# A minibinder against a macro domain-containing protein

Target, a macro domain-containing protein: MTSKVTDIFVFGSNLAGIHGAGAARFAVLHHGAIYGRGIGIQGRSYGIPTKGWKIETLPLEEISGYVERFKEFARSNPDWTFYITPIGCGLAGYKRPQIRPMFDGMPENCRFAETWEDADL

Starting binder, 90 residues: QSEGNLSPEEKAQEKADKRFEKQYAKLADEFEKDSAKFKGRDILKDTIELDRIVAQGDLKALAEFKAKIDPDLFKLMLKFVLKTEKAIAQ

The site consists mostly of loops. Binder helix 1 runs past target I18, G20, A21, G22 and L91 to a loop carrying target K51, W53, K54 and I55. Helix 2 meets target A16, Y35, G36 and W53, and helix 4 also reaches target Y35.

Every structure and binding outcome here comes from computation rather than measurement. Each design is built on the current lead, the best so far, and compared with it. Residues belong to the binder unless marked as the target's.

## Helix 2 and the edge of helix 1

If we introduce L44R into the starting binder, should we expect it to improve?

Prediction: No, expect a decline. L44, on helix 2, rests against target W53. The arginine design cannot be placed reliably on the target, so its contacts offer no explanation. The starting binder remains the lead.

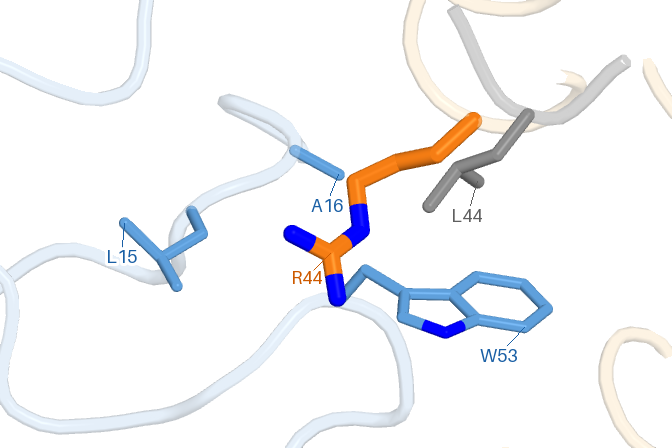
L44R, laid onto the earlier pose near target L15, A16 and W53, with the old side chain gray, the new one orange and target residues blue. Each close-up shows one of several predicted models, with close polar atoms joined by dashes; the discussion ignores those that don't recur across predictions.

How does the K18Y design bind compared with the current lead?

Prediction: It is expected to bind about as well. K18, on helix 1, touches target L91, whereas tyrosine finds no lasting partner, which suggests that this contact contributes little. K18 stays.

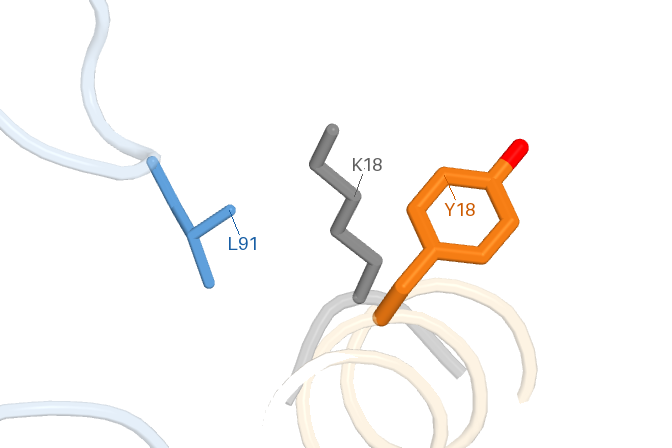
K18Y beside target L91.

Is a design with S2K, I48R and D51T expected to keep, gain or lose binding?

Prediction: It is likely to gain a great deal, and becomes the lead. Position 2 has no stable contact before or after. On helix 2, R48 lies against target A16 and G36 as isoleucine does, while T51 keeps target Y35 and adds target G36.

Neighboring R52 now meets target I34 and hydrogen-bonds to the backbone of target G36, and Q13 settles against target R25. Replacing a carboxylate with threonine beside an aromatic ring may help helix 2 sit closer, but no single mutation can take the credit.

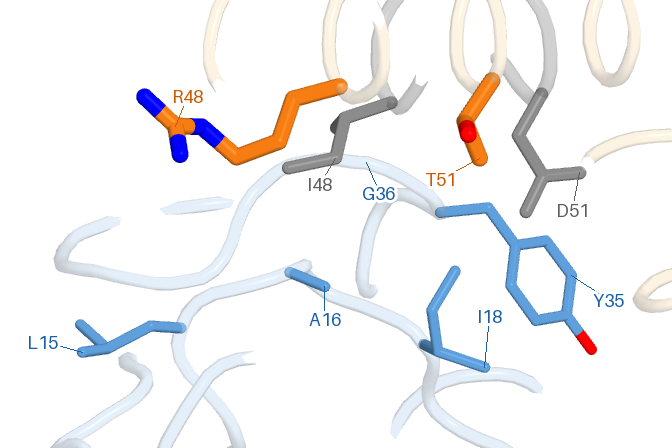
I48R and D51T with target A16, Y35 and G36.

Does R52K make the binder stick better?

Prediction: No, modelled binding stays roughly where it is. Lysine keeps the packing against target I34 and G36 but lacks arginine's backbone hydrogen bond, which therefore seems dispensable. The lead retains R52.

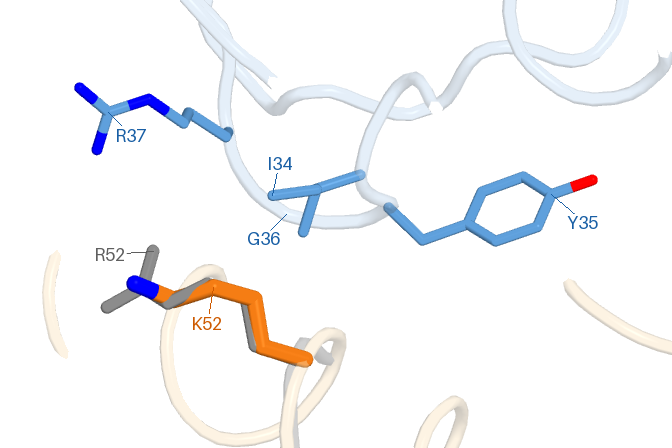
R52K beside target I34, Y35, G36 and R37.

## Around target I18 and the W53 loop

Should we expect an improvement from E32V?

Prediction: No, a decline is expected. E32, on helix 1, lies against target W53 and K54 and forms a salt bridge with that lysine. Short, neutral valine keeps only the tryptophan contact, and A28 loses its own contact with that ring. Losing the charge pair probably matters, and E32 stays.

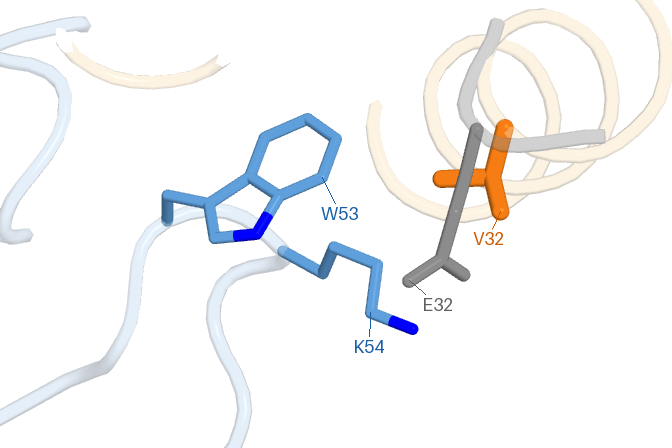
E32V with target W53 and K54.

How does a design with Y24V, A25S and T84F compare with the current lead?

Prediction: Its predicted binding is far weaker, and it is set aside. In the lead, Y24 nestles among target I18, K54 and I55 and hydrogen-bonds to the backbone of target W53. A25 touches target I55, and T84, on helix 4, touches target I18.

No dependable pose emerges after the mutations. Valine lacks tyrosine's reach and hydroxyl, a plausible cause, although the other two changes may contribute.

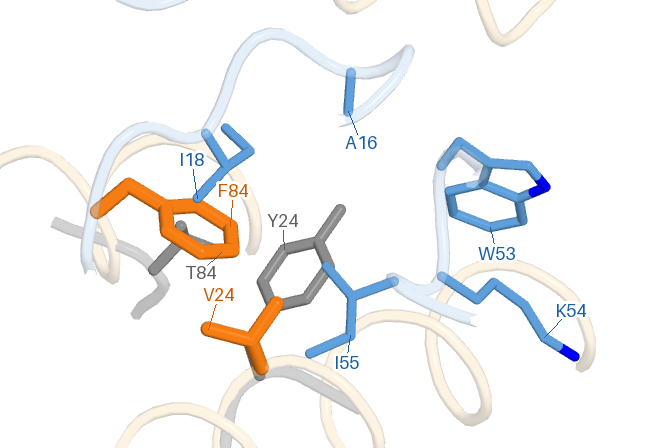
Y24V and T84F, laid onto the earlier pose near target I18, W53, K54 and I55.

Would Q1Y, Y24I and E32I together keep, gain or lose binding?

Prediction: They are likely to lose binding, so the lead stands. I24 still touches target I18 and I55 but gives up target K54 and the backbone hydrogen bond. I32 preserves glutamate's packing without its salt bridge, and position 1, previously free, only grazes target D118.

New contacts elsewhere, including a hydrogen bond from R48 to the backbone of target L15, apparently cannot make up for the missing polar interactions.

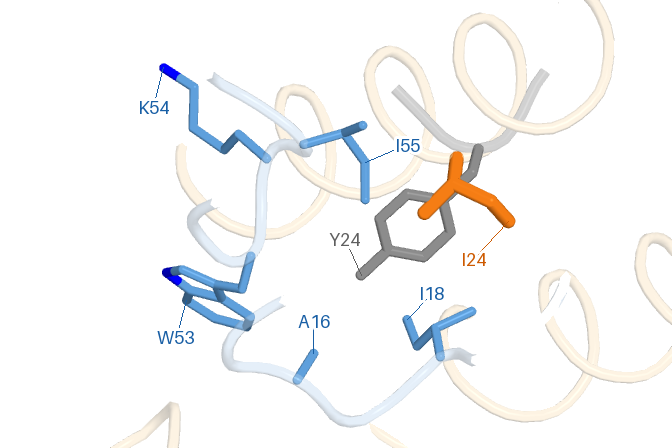
Y24I among target I18, W53, K54 and I55.

Do N5K, L44E and T84I help the binder hold the target?

Prediction: No, computed binding worsens, and none is kept. Position 5 stays off the interface. E44 still lies against target W53, but I84 scarcely reaches target I18, which F20 also loses. Partly burying a carboxylate against tryptophan may be costly, as may the looser packing around target I18.

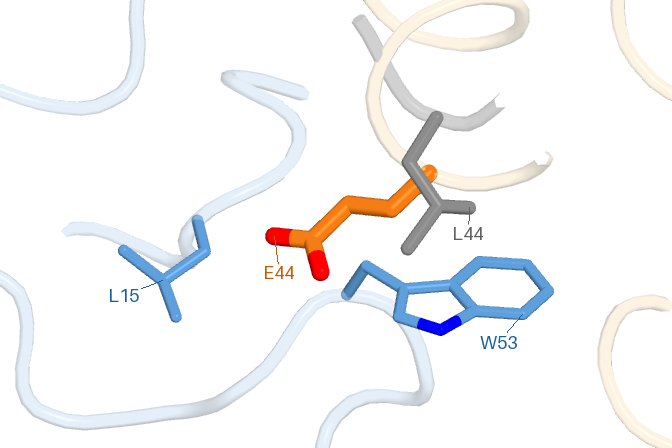
L44E near target L15 and W53.

If we introduce K2Q, F20V and D29E, should the binder improve?

Prediction: No, expect it to decline, leaving the lead unchanged. Position 2 still has no partner, and E29 preserves the salt bridge from D29 to target K54. On helix 1, F20 spans target I18 and G20, while the smaller valine reaches only the glycine. That lost coverage is the likeliest cause, even though I88 gains contact with both residues.

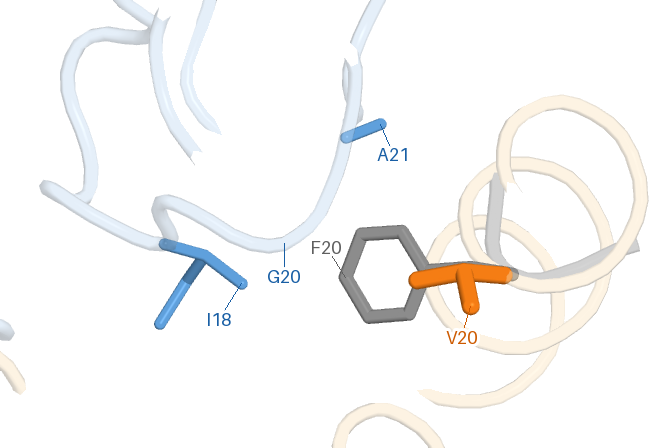
F20V beside target I18, G20 and A21.

How does binding change with K18L, A25Y and E32Q?

Prediction: It is modelled as much weaker, and all three are dropped. L18 keeps lysine's contact with target L91. Position 25 switches from target I55 to target K54, and Q32 trades the salt bridge to that lysine for a hydrogen bond. Added bulk and lost charge beside the same target residue could both hurt.

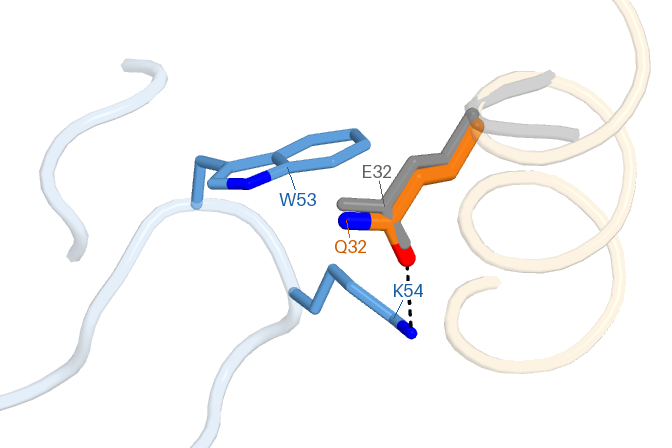
E32Q with target W53 and K54.

## The rings of target W53 and Y35

Is L44R expected to keep, gain or lose binding when the lead already carries S2K, I48R and D51T?

Prediction: It is likely to gain, and this design becomes the lead. Like leucine, R44 rests on target W53, despite sitting near the positive charge of target K54. T47 and R48 now join it at the tryptophan as A28 and F31 withdraw, and I88 gains target I18.

Arginine's flat guanidinium group suits an aromatic face. Because the same mutation ranks worse in the starting binder, its benefit seems to depend on the other changes, most plausibly those on helix 2.

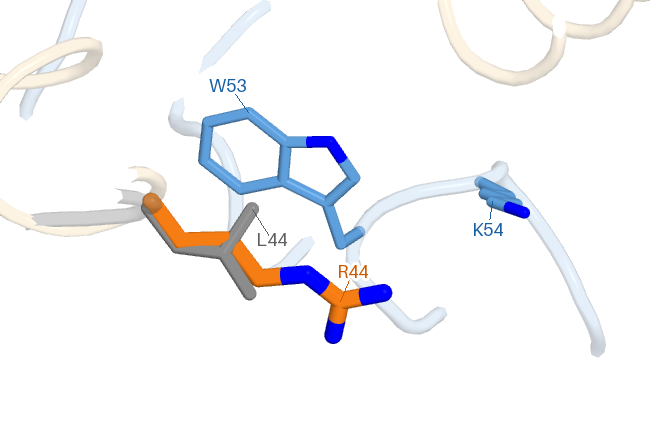
L44R beside target W53 and K54.

Does E85F make the binder stick better?

Prediction: Yes, predicted binding improves, and F85 joins the lead. E85, on helix 4, has no consistent partner, whereas phenylalanine reaches target Y35. Covering that ring with a second aromatic surface probably accounts for the gain.

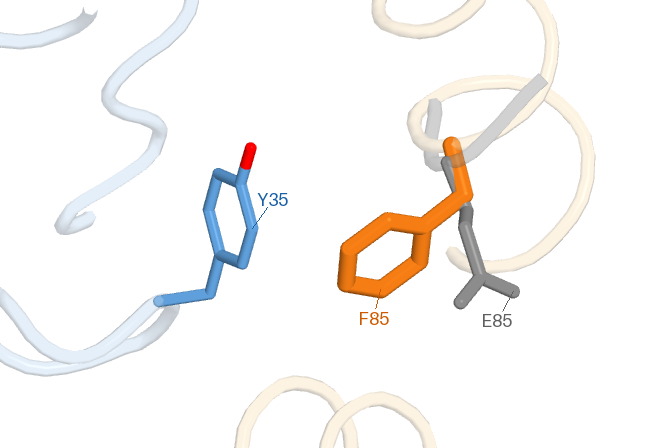
E85F with target Y35.

## Helix 1 along the target loops

Should we expect Q13Y, D17I and F85M to improve the binder?

Prediction: No, expect a steep decline, so none carries forward. Q13 hydrogen-bonds to target R25, while Y13 bonds to the backbone of target G22 instead. I17 keeps target A21 and adds target L91, but loses aspartate's bond to that same glycine. E21 loses its packing on target A21 and L91, and M85 still touches target Y35. Disturbing the polar contacts of helix 1 may explain much of the loss.

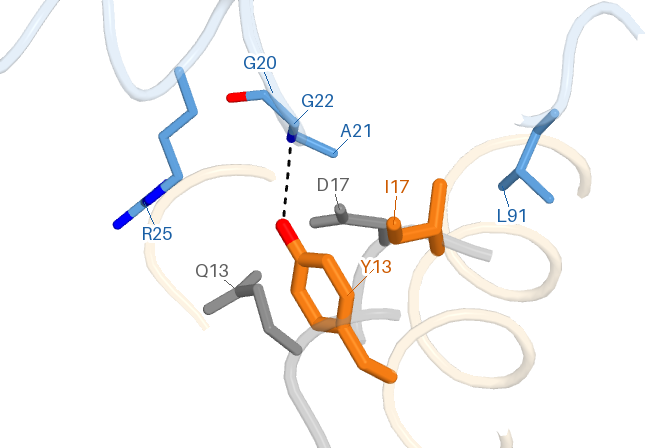
D17I and Q13Y near target A21, G22, R25 and L91.

How does the Y24W design bind relative to the current lead?

Prediction: It is expected to bind more weakly, and Y24 stays. Tryptophan retains target I18 and I55 and spreads onto target A16, W53 and K54, yet loses the hydrogen bond to the backbone of target W53. A well-placed hydroxyl appears to be worth more here than a larger ring.

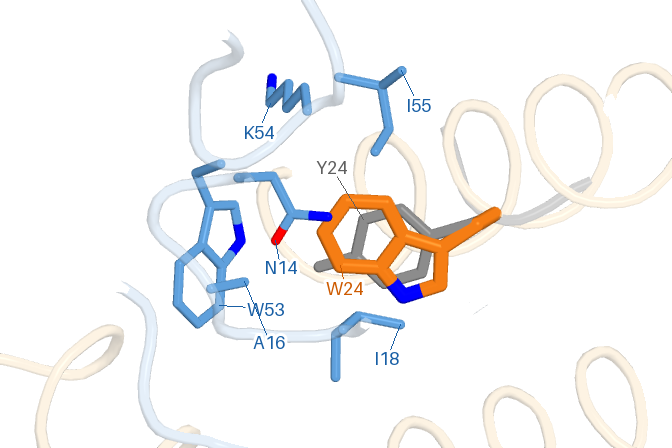
Y24W among target A16, I18, W53, K54 and I55.

Would D17F alone keep, gain or lose binding?

Prediction: It is likely to lose binding, so D17 remains. Phenylalanine covers target A21, G22 and L91, but its ring cannot replace aspartate's hydrogen bond to the glycine backbone. E21 also loses target A21. As with isoleucine, extra hydrophobic contact seems a poor exchange for a small hydrogen-bond acceptor.

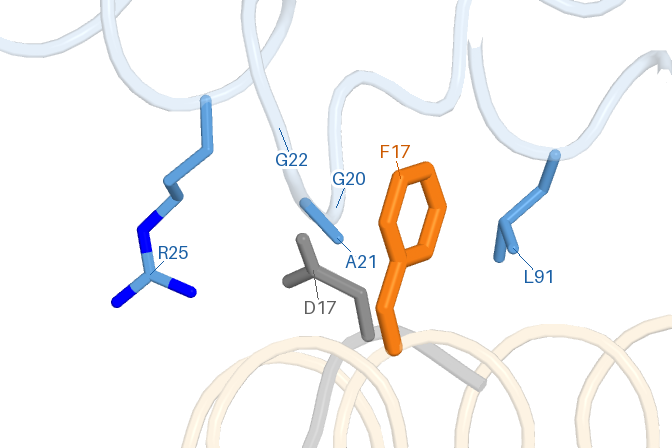
D17F beside target A21, G22 and L91.

## Around target K54 and the binder's N-terminus

Does R44F give a better hold on the target?

Prediction: No, computed binding gets worse, and R44 is retained. Phenylalanine keeps target W53 and adds target K54, so the contacts do not explain the decline.

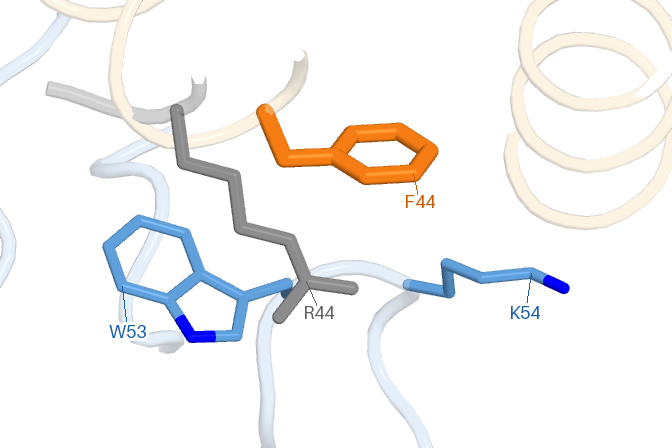
R44F with target W53 and K54.

If we introduce N5K alone, should we expect an improvement?

Prediction: No, expect no meaningful change. Neither asparagine nor lysine at this loop position engages the target consistently. The lead keeps N5.

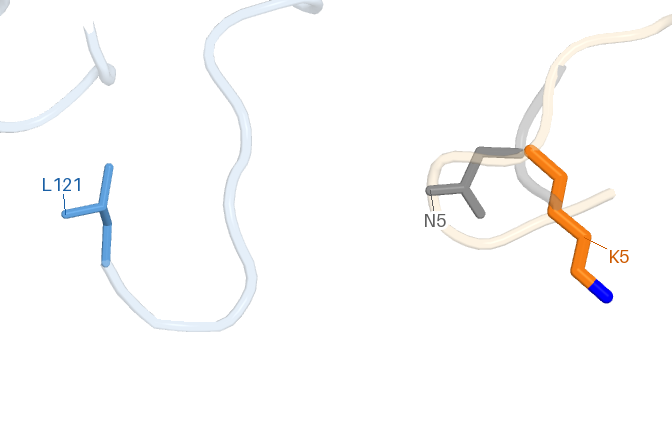
N5K with target L121.

How does the E32K design compare with the current lead?

Prediction: Its modelled binding is weaker, and the lead is unchanged. E32 packs and forms a salt bridge with target K54, whereas K32 hardly brushes it. Like-charge repulsion probably replaces attraction, consistent with the decline in every design that removes this acid.

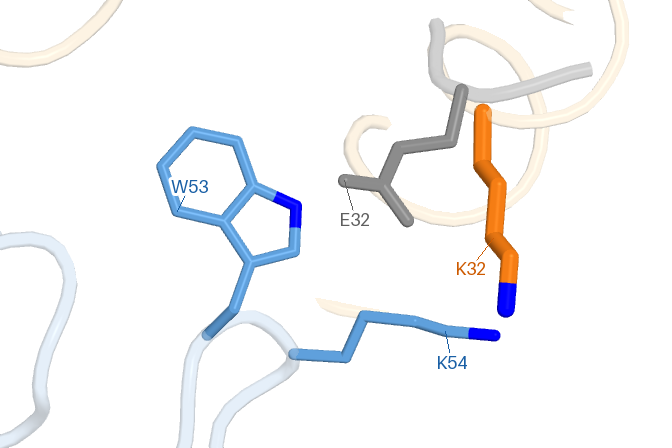
E32K near target W53 and K54.

## The whole interface

The best design carries S2K, L44R, I48R, D51T and E85F. It ranks far above the start, with a confidently predicted interface.

Final sequence: QKEGNLSPEEKAQEKADKRFEKQYAKLADEFEKDSAKFKGRDIRKDTRELTRIVAQGDLKALAEFKAKIDPDLFKLMLKFVLKTFKAIAQ

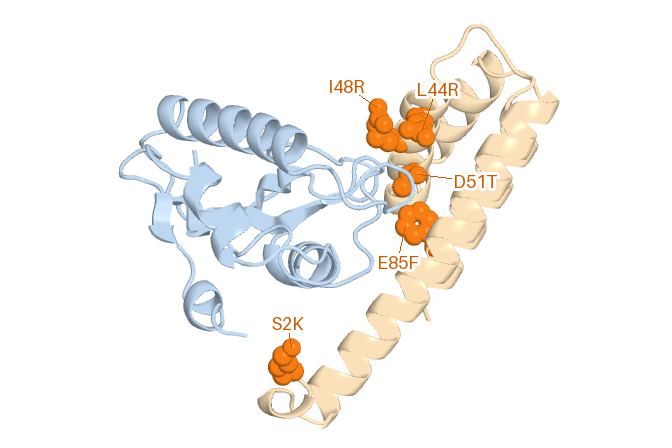
The final complex, with the target pale blue, the binder pale orange and side chains that differ from the start as orange spheres.

On helix 1, the predictions favor specific polar partners: aspartate at 17 for the backbone of target G22, tyrosine at 24 for the backbone of target W53, and glutamate at 32 for target K54. F20 covers target I18 and G20, though its role is never isolated. E21 and D29 form salt bridges with target K51 and K54 respectively, but no design tests removing those charges.

On helices 2 and 4, the predictions favor covering the target's aromatic rings: R44 with T47 and R48 around target W53, and T51, F85 and I88 around target Y35. Arginine at 44 is favored only in the background containing K2, R48 and T51. Positions 5, 18 and 52 tolerate the single mutations tried.

The predictions argue against hydrophobic replacements for D17, aliphatic residues or tryptophan at 24, phenylalanine in place of R44, and neutral or positive residues at 32. Against this target, a larger contact surface does not by itself improve predicted binding.